# Tuning a minibinder against HypA, mutation by mutation

The target was the hydrogenase maturation factor HypA from Planctomycetota, and the starting design was an 87-residue minibinder.

Target sequence: MHELSVLQAVLDELPQHVPAGGELKKLELRVGALEHLDGEVMRSGWAALTEGTKFAGSELVIRVVPVRVRCRSCEREYRPDDVSILICPDCGKACPEVLDGAGLVLHSLHVNMPDESRTTGPPPDKPSPEKA

Starting binder: GWKVSTFTDEDGDTFLRVRGERRADGVDYTLTPEPNDEKKILYSPPEMSDPDARPDPEIMRLFIEKVEELVAETGAKEVILFLDLRL

This is the structural model for those sequences.
């Protein structure tokens, strides 16, 4: 999975989850270790992708989720030391069930609510980009 | 409607949980337990039997509208949303 495509997916999700008038300060993305995403590339790409949007200046926090698997033969759960080598330490079989460490989760958003956005009517005549 | 209960998380923070009658969503709200004017709203996603499932977009929209109502009613200055949304 390419970092840019992940970041675009996050950006596409955000408008429907940020309360009206809210200022996004920070978001946490949990990334499975099997995705092999580079955190510095992700953070730099986020800054570039959000520039000129209402999410500019928000902090992308990345937490890596370690791999955890279950052997399909003997049901042993284990955490492989090398994510390229998924062999059961008890029976030696491969192709386990992945329990953790795959995929991406938008875990949380931290949104400030400025006082004036709560109590004032809509601002005059500055159209925002809108999702249709 | 909404059902309201309290629970305490593993860090010892107590908050209000608001659940929708639509059965497919779990919505949690937290107000700061101290009366120090910092208020937080926490959202917990609905329990899903399929971890790759996504919440119904209409339910998510109704939740965000409820969060906006709570911000207007309480004067909350900070909203923390725990979405746990699989991408």
């Amino acid at each position: 999975m390419h970092e840019l495509s992940v970041l675009q997916a996050v950006l596409d999700e955000l408008p429907q989850h940020v309360p009206a008038g809210g200022e996004l300060k920070k978001l946490e993305l949990r990334v499975g270790a099997l995705e092999h995403l580079d955190g510095e590339v992700m953070r730099s790409g986020w800054a570039a992708l959000t520039e000129g949007t209402k999410f500019a200046g928000s902090e992308l926090v990345i937490r890596v989720v370690p791999v955890r698997v279950r052997c399909r033969s003997c049901e042993r759960e284990y955490r492989p030391d090398d994510v390229s080598i998924l062999i059961c330490p008890d029976c030696g079989k491969a192709c386990p069930e992945v329990l953790d460490g795959a995929g991406l989760v938008l875990h949380s958003l931290h949104v400030n609510m400025p006082d004036e956005s709560r109590t004032t009517g809509p601002p005059p005549d500055k159209p925002s980009p809108e999702k249709a | 409607g909404w059902k309201v209960s309290t629970f305490t998380d593993e860090d010892g923070d107590t908050f209000l949980r608001v659940r929708g009658e639509r059965r497919a969503d779990g919505v949690d709200y937290t107000l700061t337990p101290e009366p120090n004017d910092e208020k937080k709203i926490l959202y917990s996603p609905p329990e899903m039997s399929d971890p790759d499932a996504r919440p119904d977009p209409e339910i998510m929209r109704l939740f965000i509208e409820k969060v906006e109502e709570l911000v207007a009613e309480t004067g909350a200055k900070e909203v923390i949303l725990f979405l746990d949304l699989r991408l």

The site centered on a target β-strand running from Leu104 to Asn112. Beside it lay a target helix bearing Glu13 and His17, a loop with Pro19 and Ala20, and a stretch containing Met113, Asp115 and Arg118. Binder residues 77 to 87 ran along the strand, paired with it through backbone hydrogen bonds, while a binder helix rested against the neighboring residues.

Each variant was built on the best design so far, called the current lead, and compared with it. All structures and binding effects here are computational estimates that only experiments could confirm.

## 1. Ala76 to Arg, Phe82 to Leu, Leu85 to Phe

In the starting binder, Ala76 grazed the target's Met113 and Arg118, Phe82 lay against its His107 and Ser108, and Leu85 packed on its Glu13 while bonding to the Leu106 backbone.

Mutating all three was predicted to destabilize the complex, so the starting design remained the lead. Arg76 found no steady partner, Leu82 hardly reached the target, and Phe85 leaned on His17 instead of Glu13. The binder also shifted. Lost packing at position 82 may have contributed, though no variant tested it alone.

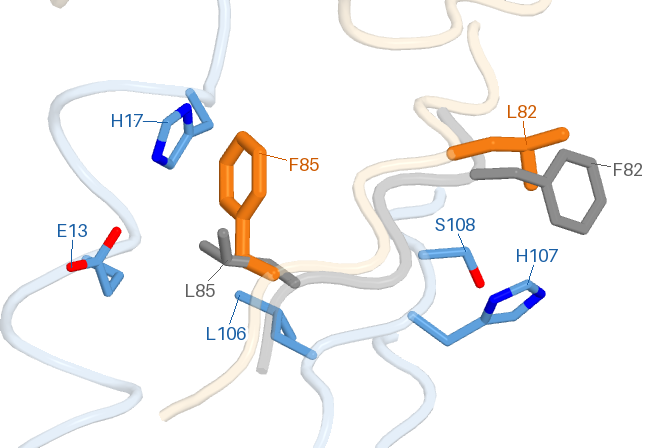
Leu85 to Phe and Phe82 to Leu near the target's Glu13, His17, His107 and Ser108, with old side chains in gray, new ones in orange and target residues in blue. Each close-up shows one of several predicted models, with close polar atoms joined by dashes; the discussion ignores those that don't recur across predictions.

## 2. Lys77 to Glu

The binder's Lys77 made a backbone hydrogen bond with the target's Met113 and a salt bridge with Asp115, but also sat near the like-charged Arg118.

Reversing its charge left the expected affinity about the same, and the lead was retained. Glu77 kept the backbone bond and traded one like-charged neighbor for another, Asp115. With both charges nearby on the target, neither sign seemed to have an advantage.

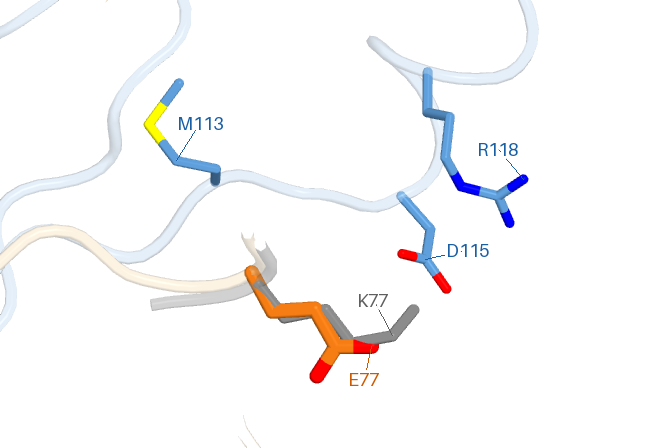
Lys77 to Glu beside the target's Met113, Asp115 and Arg118.

## 3. Leu85 to Gly

This mutation removed the binder side chain that rested on the target's Glu13.

It was expected to reduce affinity and was dropped. Gly85 still bonded to the Leu106 backbone but had nothing to pack against the target helix. Glycine also makes strands more flexible, so both lost packing and a looser backbone were plausible causes.

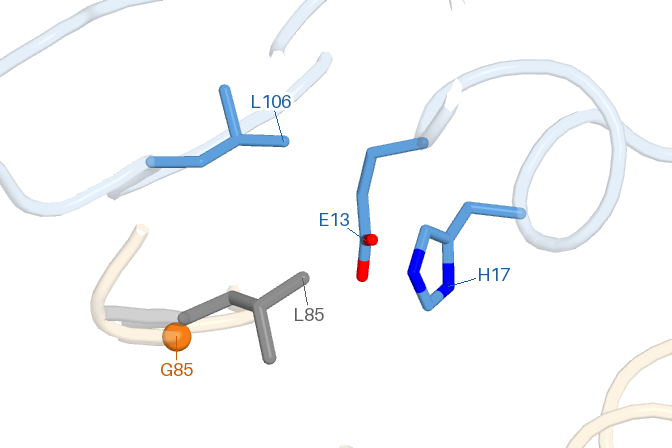
Leu85 to Gly with the target's Glu13, His17 and Leu106.

## 4. Leu85 to Pro, Arg86 to Glu, Leu87 to Ile

These three residues ended the binder. Leu85 paired with the target's Leu106, Arg86 bonded to the Ala102 backbone, and Leu87 paired with Leu104 while packing on both leucines.

The variant was predicted to destabilize the complex severely and was discarded. No reliable binding arrangement emerged. Proline was a natural suspect, since it lacks the backbone NH used in strand pairing, but the other mutations could have contributed.

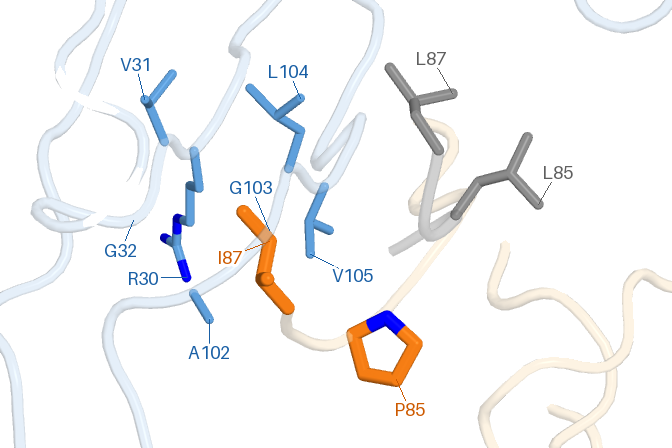
Leu87 to Ile and Leu85 to Pro, overlaid on the earlier design's pose near the target's Ala102, Leu104 and Val105.

## 5. Val71 to Glu, Lys77 to Ile, Val79 to Ile

All three binder residues touched the target's Met113. Val71 also packed on Arg118, Lys77 reached Asp115, and Val79 paired with the Val111 backbone.

Expected affinity fell, leaving the lead unchanged. Ile79 preserved valine's contacts, but Glu71 no longer packed on Arg118, and Ile77 could form no salt bridge. Placing a charge against greasy Met113 may have been costly.

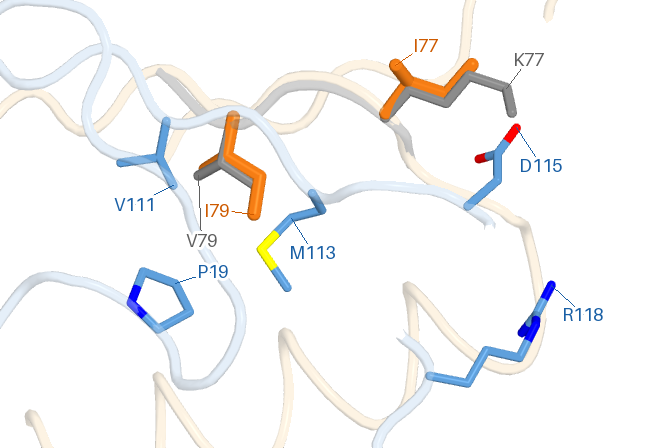
Val79 to Ile and Lys77 to Ile around the target's Val111, Met113 and Asp115.

## 6. Gly75 to Phe, Ile80 to Tyr, Leu85 to Arg

On the binder, Gly75 brushed the target's Arg118, Ile80 packed on His110, and Leu85 rested on Glu13.

A large loss of affinity was predicted, and the variant was set aside. Yet Phe75 reached the target's Gly121 and Pro124, Tyr80 added a hydrogen bond to His110, and Arg85 formed a salt bridge with Glu13. The binder's Phe82 did lose its packing on Ser108, but the contacts did not explain so large a drop.

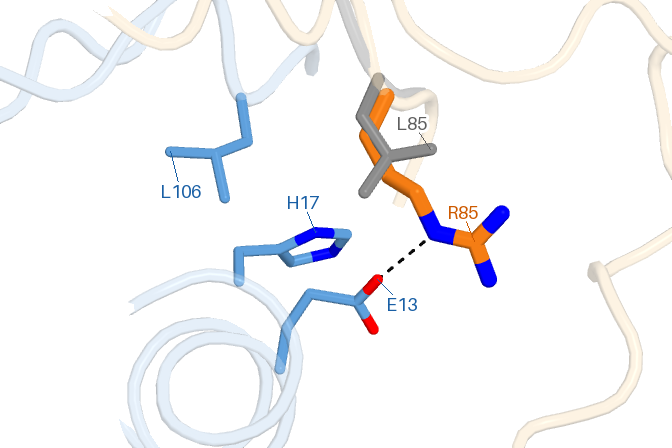
Leu85 to Arg beside the target's Glu13, His17 and Leu106.

## 7. Leu81 to Asp, Leu83 to Phe, Leu85 to Trp

These binder leucines formed a nonpolar row: Leu81 on the target's Leu109, Leu83 on His17, Leu106 and Leu109, and Leu85 on Glu13.

Replacing them was predicted to destabilize the complex, so the leucines stayed. Phe83 kept the same partners, and Trp85 covered both Glu13 and His17. Asp81 hydrogen-bonded to His17 but stopped packing on Leu109, possibly a poor trade because a carboxylate is costly to shield from water.

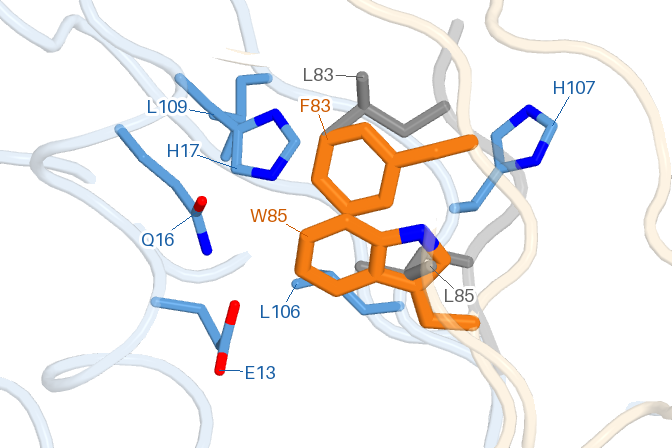
Leu83 to Phe and Leu85 to Trp with the target's Glu13, His17, Leu106 and Leu109.

## 8. Glu78 to Gln, Leu85 to Met, Leu87 to Tyr

The binder's Glu78 hydrogen-bonded to the target's His110, Leu85 touched Glu13, and Leu87 covered Leu104 and Leu106.

Predicted stability was essentially unchanged, and the variant was not adopted. Gln78 lost the His110 bond, and Met85 packed on His17 instead of Glu13. Tyr87 extended to the target's Ala9, Val10 and Glu13, hydrogen-bonding to the last. Gains and losses may have canceled.

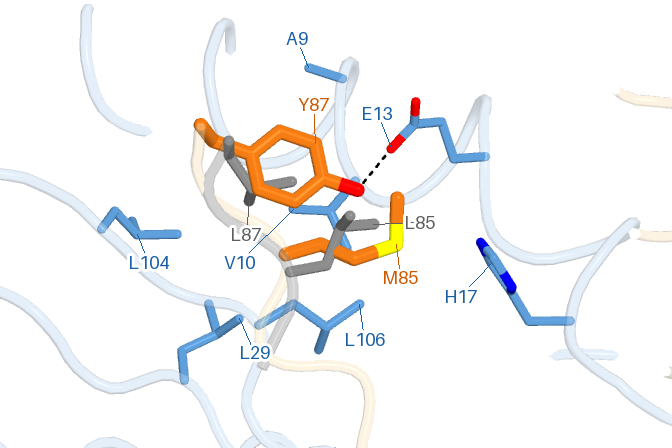
Leu87 to Tyr and Leu85 to Met near the target's Ala9, Val10, Glu13 and His17.

## 9. Val71 to Ala, Asp84 to Asn, Leu87 to Gln

The binder's Val71 packed on the target's Met113 and Arg118. Asp84 paired with the Leu106 and His107 backbone and made a further hydrogen bond to His107, while Leu87 lay on Leu104 and Leu106.

This combination was expected to reduce affinity and went no further. Ala71 lost Arg118, and Asn84 kept only the backbone bonds. Gln87 retained leucine's contacts, added Val10 and bonded to Glu13, so the losses at 71 and 84 seemed the likelier causes.

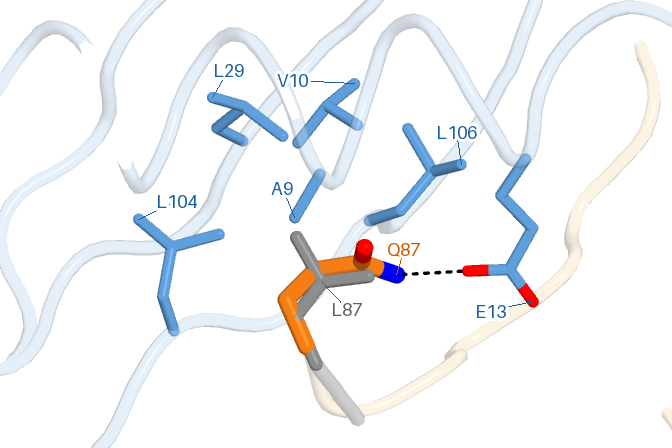
Leu87 to Gln among the target's Val10, Glu13, Leu104 and Leu106.

## 10. Pro35 to Phe, Glu65 to Arg, Lys77 to Glu

The binder's Pro35 and Glu65 had no steady contact with the target. Lys77 bonded to the target's Met113 and bridged to Asp115.

Together, the mutations were predicted to stabilize the complex, and all three entered the new lead. Phe35 and Arg65 remained off the interface, Glu77 kept its backbone bond, and the binder's Leu81 gained packing on the target's Val111. Because Glu77 alone had been neutral, the other mutations probably mattered, perhaps through the binder's own fold.

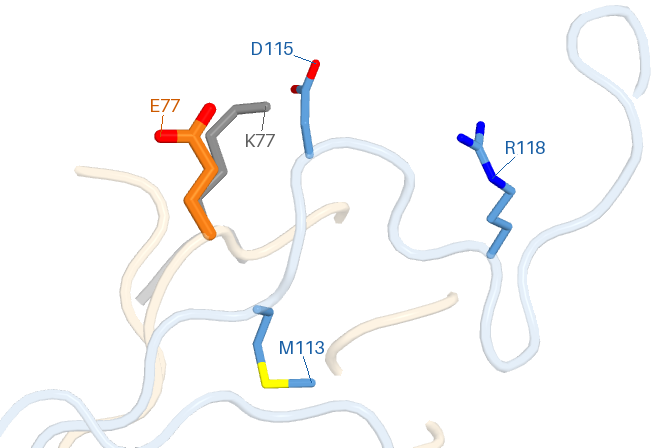
Lys77 to Glu with the target's Met113, Asp115 and Arg118.

## 11. Glu78 to Ala, Val79 to Ile, Leu81 to Gln

In the current lead, Glu78 only skimmed the target, Val79 packed on its Pro19 and Met113, and Leu81 packed on its Leu109 and Val111.

The predicted complex became less stable, so the lead stood. Ala78 and Ile79 made much the same contacts as their predecessors. Gln81 gave up its packing for a hydrogen bond to the target's His17 backbone. As with aspartate in variant 7, a polar group seemed a poor substitute for leucine here.

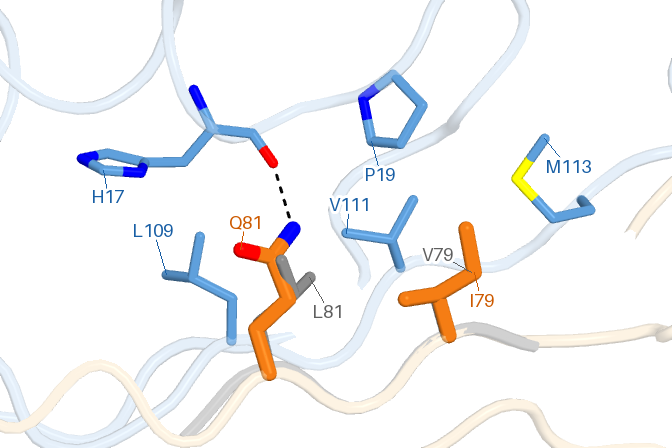
Leu81 to Gln and Val79 to Ile near the target's His17, Pro19, Leu109 and Val111.

## 12. Leu87 to Gln

The binder's last residue, Leu87, now packed on the target's Leu104 and bonded to its backbone.

This mutation was expected to enhance affinity and joined the lead. Gln87 kept both interactions, while the binder's Leu85 gained packing on the target's His17. Glutamine may suit a chain end by packing with its stem and offering its amide to water, though the contacts gave no firm explanation. Its companions in variant 9 may have masked the benefit.

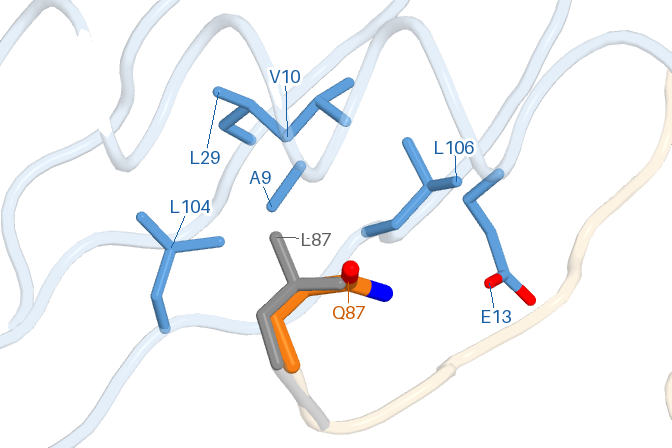
Leu87 to Gln near the target's Val10, Leu104 and Leu106.

## 13. Glu68 to Ile, Glu78 to Gln, Arg86 to Leu

The binder's Glu68 packed on the target's Pro19 and Ala20 and hydrogen-bonded to the Ala20 backbone. Glu78 and Arg86 touched the target only lightly.

Predicted stability dropped sharply, and the variant was rejected. It had no dependable bound structure. Gln78 had been tolerated in variant 8, pointing toward position 68 or 86. Isoleucine could not have supplied glutamate's bond to Ala20.

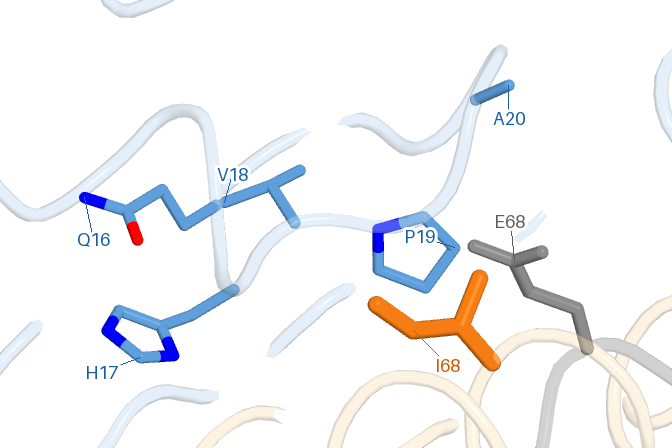
Glu68 to Ile beside the target's His17, Pro19 and Ala20.

## 14. Glu38 to Gln

Glu38 sat in a binder loop with no lasting target contact.

Neutralizing it made no appreciable difference to expected affinity, and the lead was kept. Gln38 likewise stayed clear of the target, which probably explained the indifference.

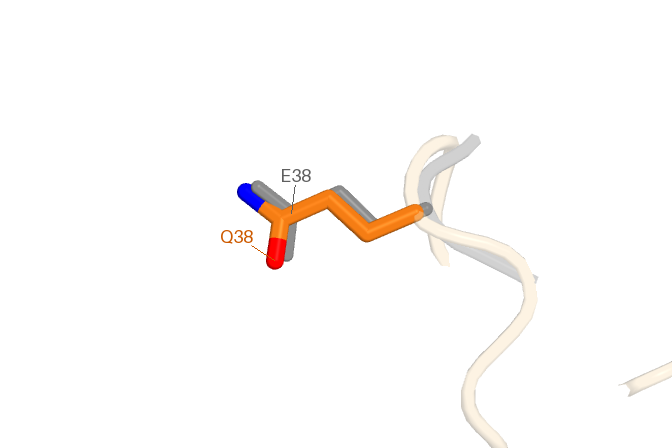
Glu38 to Gln, with no target residue close enough to draw.

## 15. Glu68 to Trp, Val71 to Glu, Ala76 to Arg

The binder's Glu68 held the target's Pro19 and Ala20, Val71 packed on Met113, and Ala76 grazed that same methionine.

These mutations were predicted to destabilize the complex greatly, and none was kept. The binder found no convincing pose. Glu71 and Arg76 had each appeared in variants with milder losses, so either their combination or the replacement of Glu68 could have been responsible.

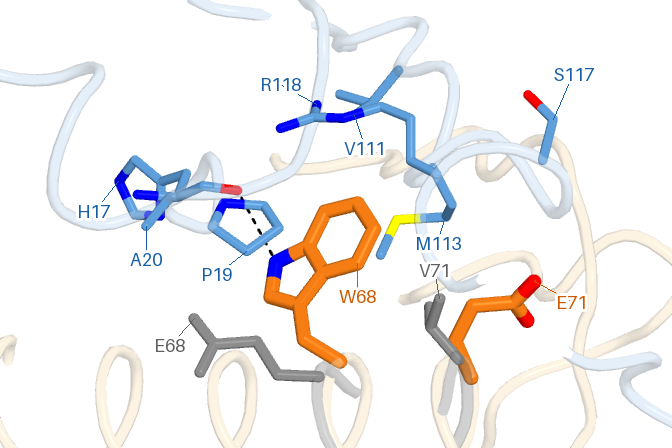
Glu68 to Trp and Val71 to Glu near the target's Pro19, Ala20, Met113 and Arg118.

## 16. Thr14 to Arg, Glu38 to Gln, Pro46 to Phe

None of these binder residues touched the target consistently. Thr14 and Pro46 lay in strands, and Glu38 in a loop.

The trio was expected to enhance affinity and became the current lead. The new side chains also stayed off the interface, although the binder's Leu81 gained packing on the target's Pro19. Gln38 alone had been neutral, suggesting an indirect effect involving Arg14, Phe46 or both. Replacing a strand proline might have steadied the fold.

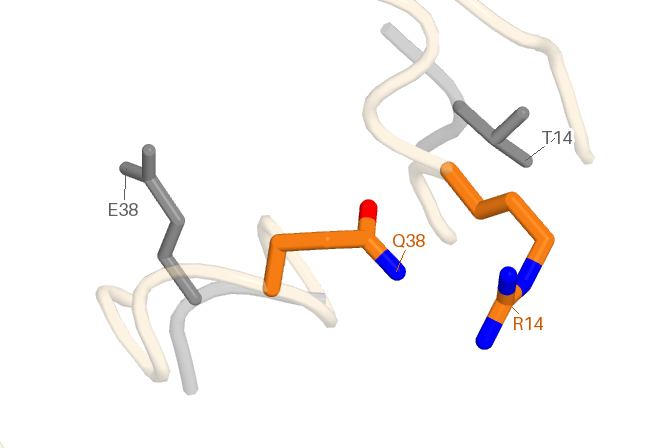
Thr14 to Arg and Glu38 to Gln, with no target residue near enough to show.

## 17. Ile80 to Leu

The binder's Ile80 packed on the target's His110.

Predicted affinity held about level, and the lead kept isoleucine. Leu80 packed on the same histidine, suggesting that either branching pattern could serve.

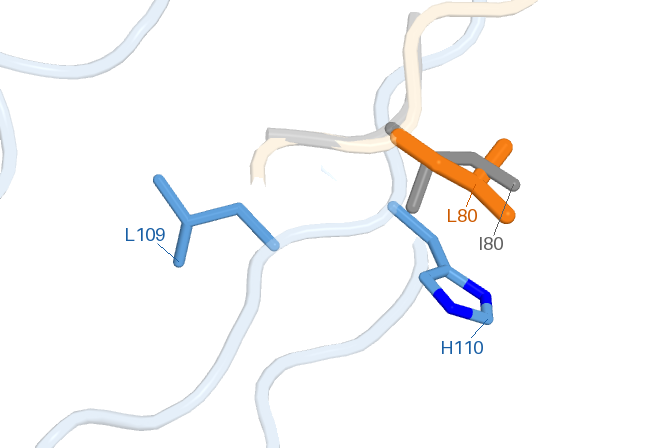
Ile80 to Leu beside the target's Leu109 and His110.

## What HypA wants from a binder

Variant 16 was the best design overall. It carried Arg14, Phe35, Gln38, Phe46, Arg65, Glu77 and Gln87, and its complex was modelled with confidence and predicted to be far more stable than the starting one.

Final binder: GWKVSTFTDEDGDRFLRVRGERRADGVDYTLTPEFNDQKKILYSPFEMSDPDARPDPEIMRLFIRKVEELVAETGAEEVILFLDLRQ

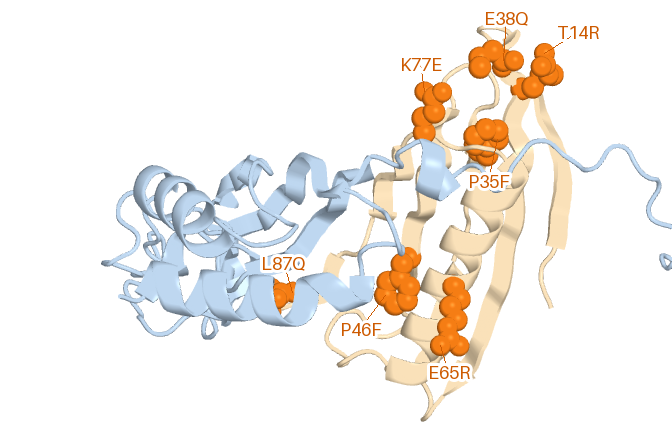
The final complex, with the target in pale blue, the binder in pale orange and side chains that differ from the start as orange spheres.

The predictions favored continuous backbone pairing between binder residues 77 to 87 and the target's Leu104 to Met113. Along it, they favored nonpolar side chains: valine at binder position 79 against the target's Met113, and leucines at 81, 83 and 85 against its Pro19, Leu109, Leu106 and His17. Isoleucine or leucine at 80 suited the target's His110, while Phe82 lay on Ser108 and Asp84 bonded to His107. Position 87 preferred glutamine to leucine, and 77 accepted either charge.

On the binder helix, every lead kept Glu68 at the target's Ala20 backbone and Val71 on its Met113. Most retained mutations lay off the interface, so the supporting fold deserves attention too.

The predictions argued against glycine at 85 and, less directly because other mutations came along, against proline there, polar residues at 81 and replacing Glu68 or Val71. They also gave little reason to chase extra hydrogen bonds or salt bridges at the expense of existing packing.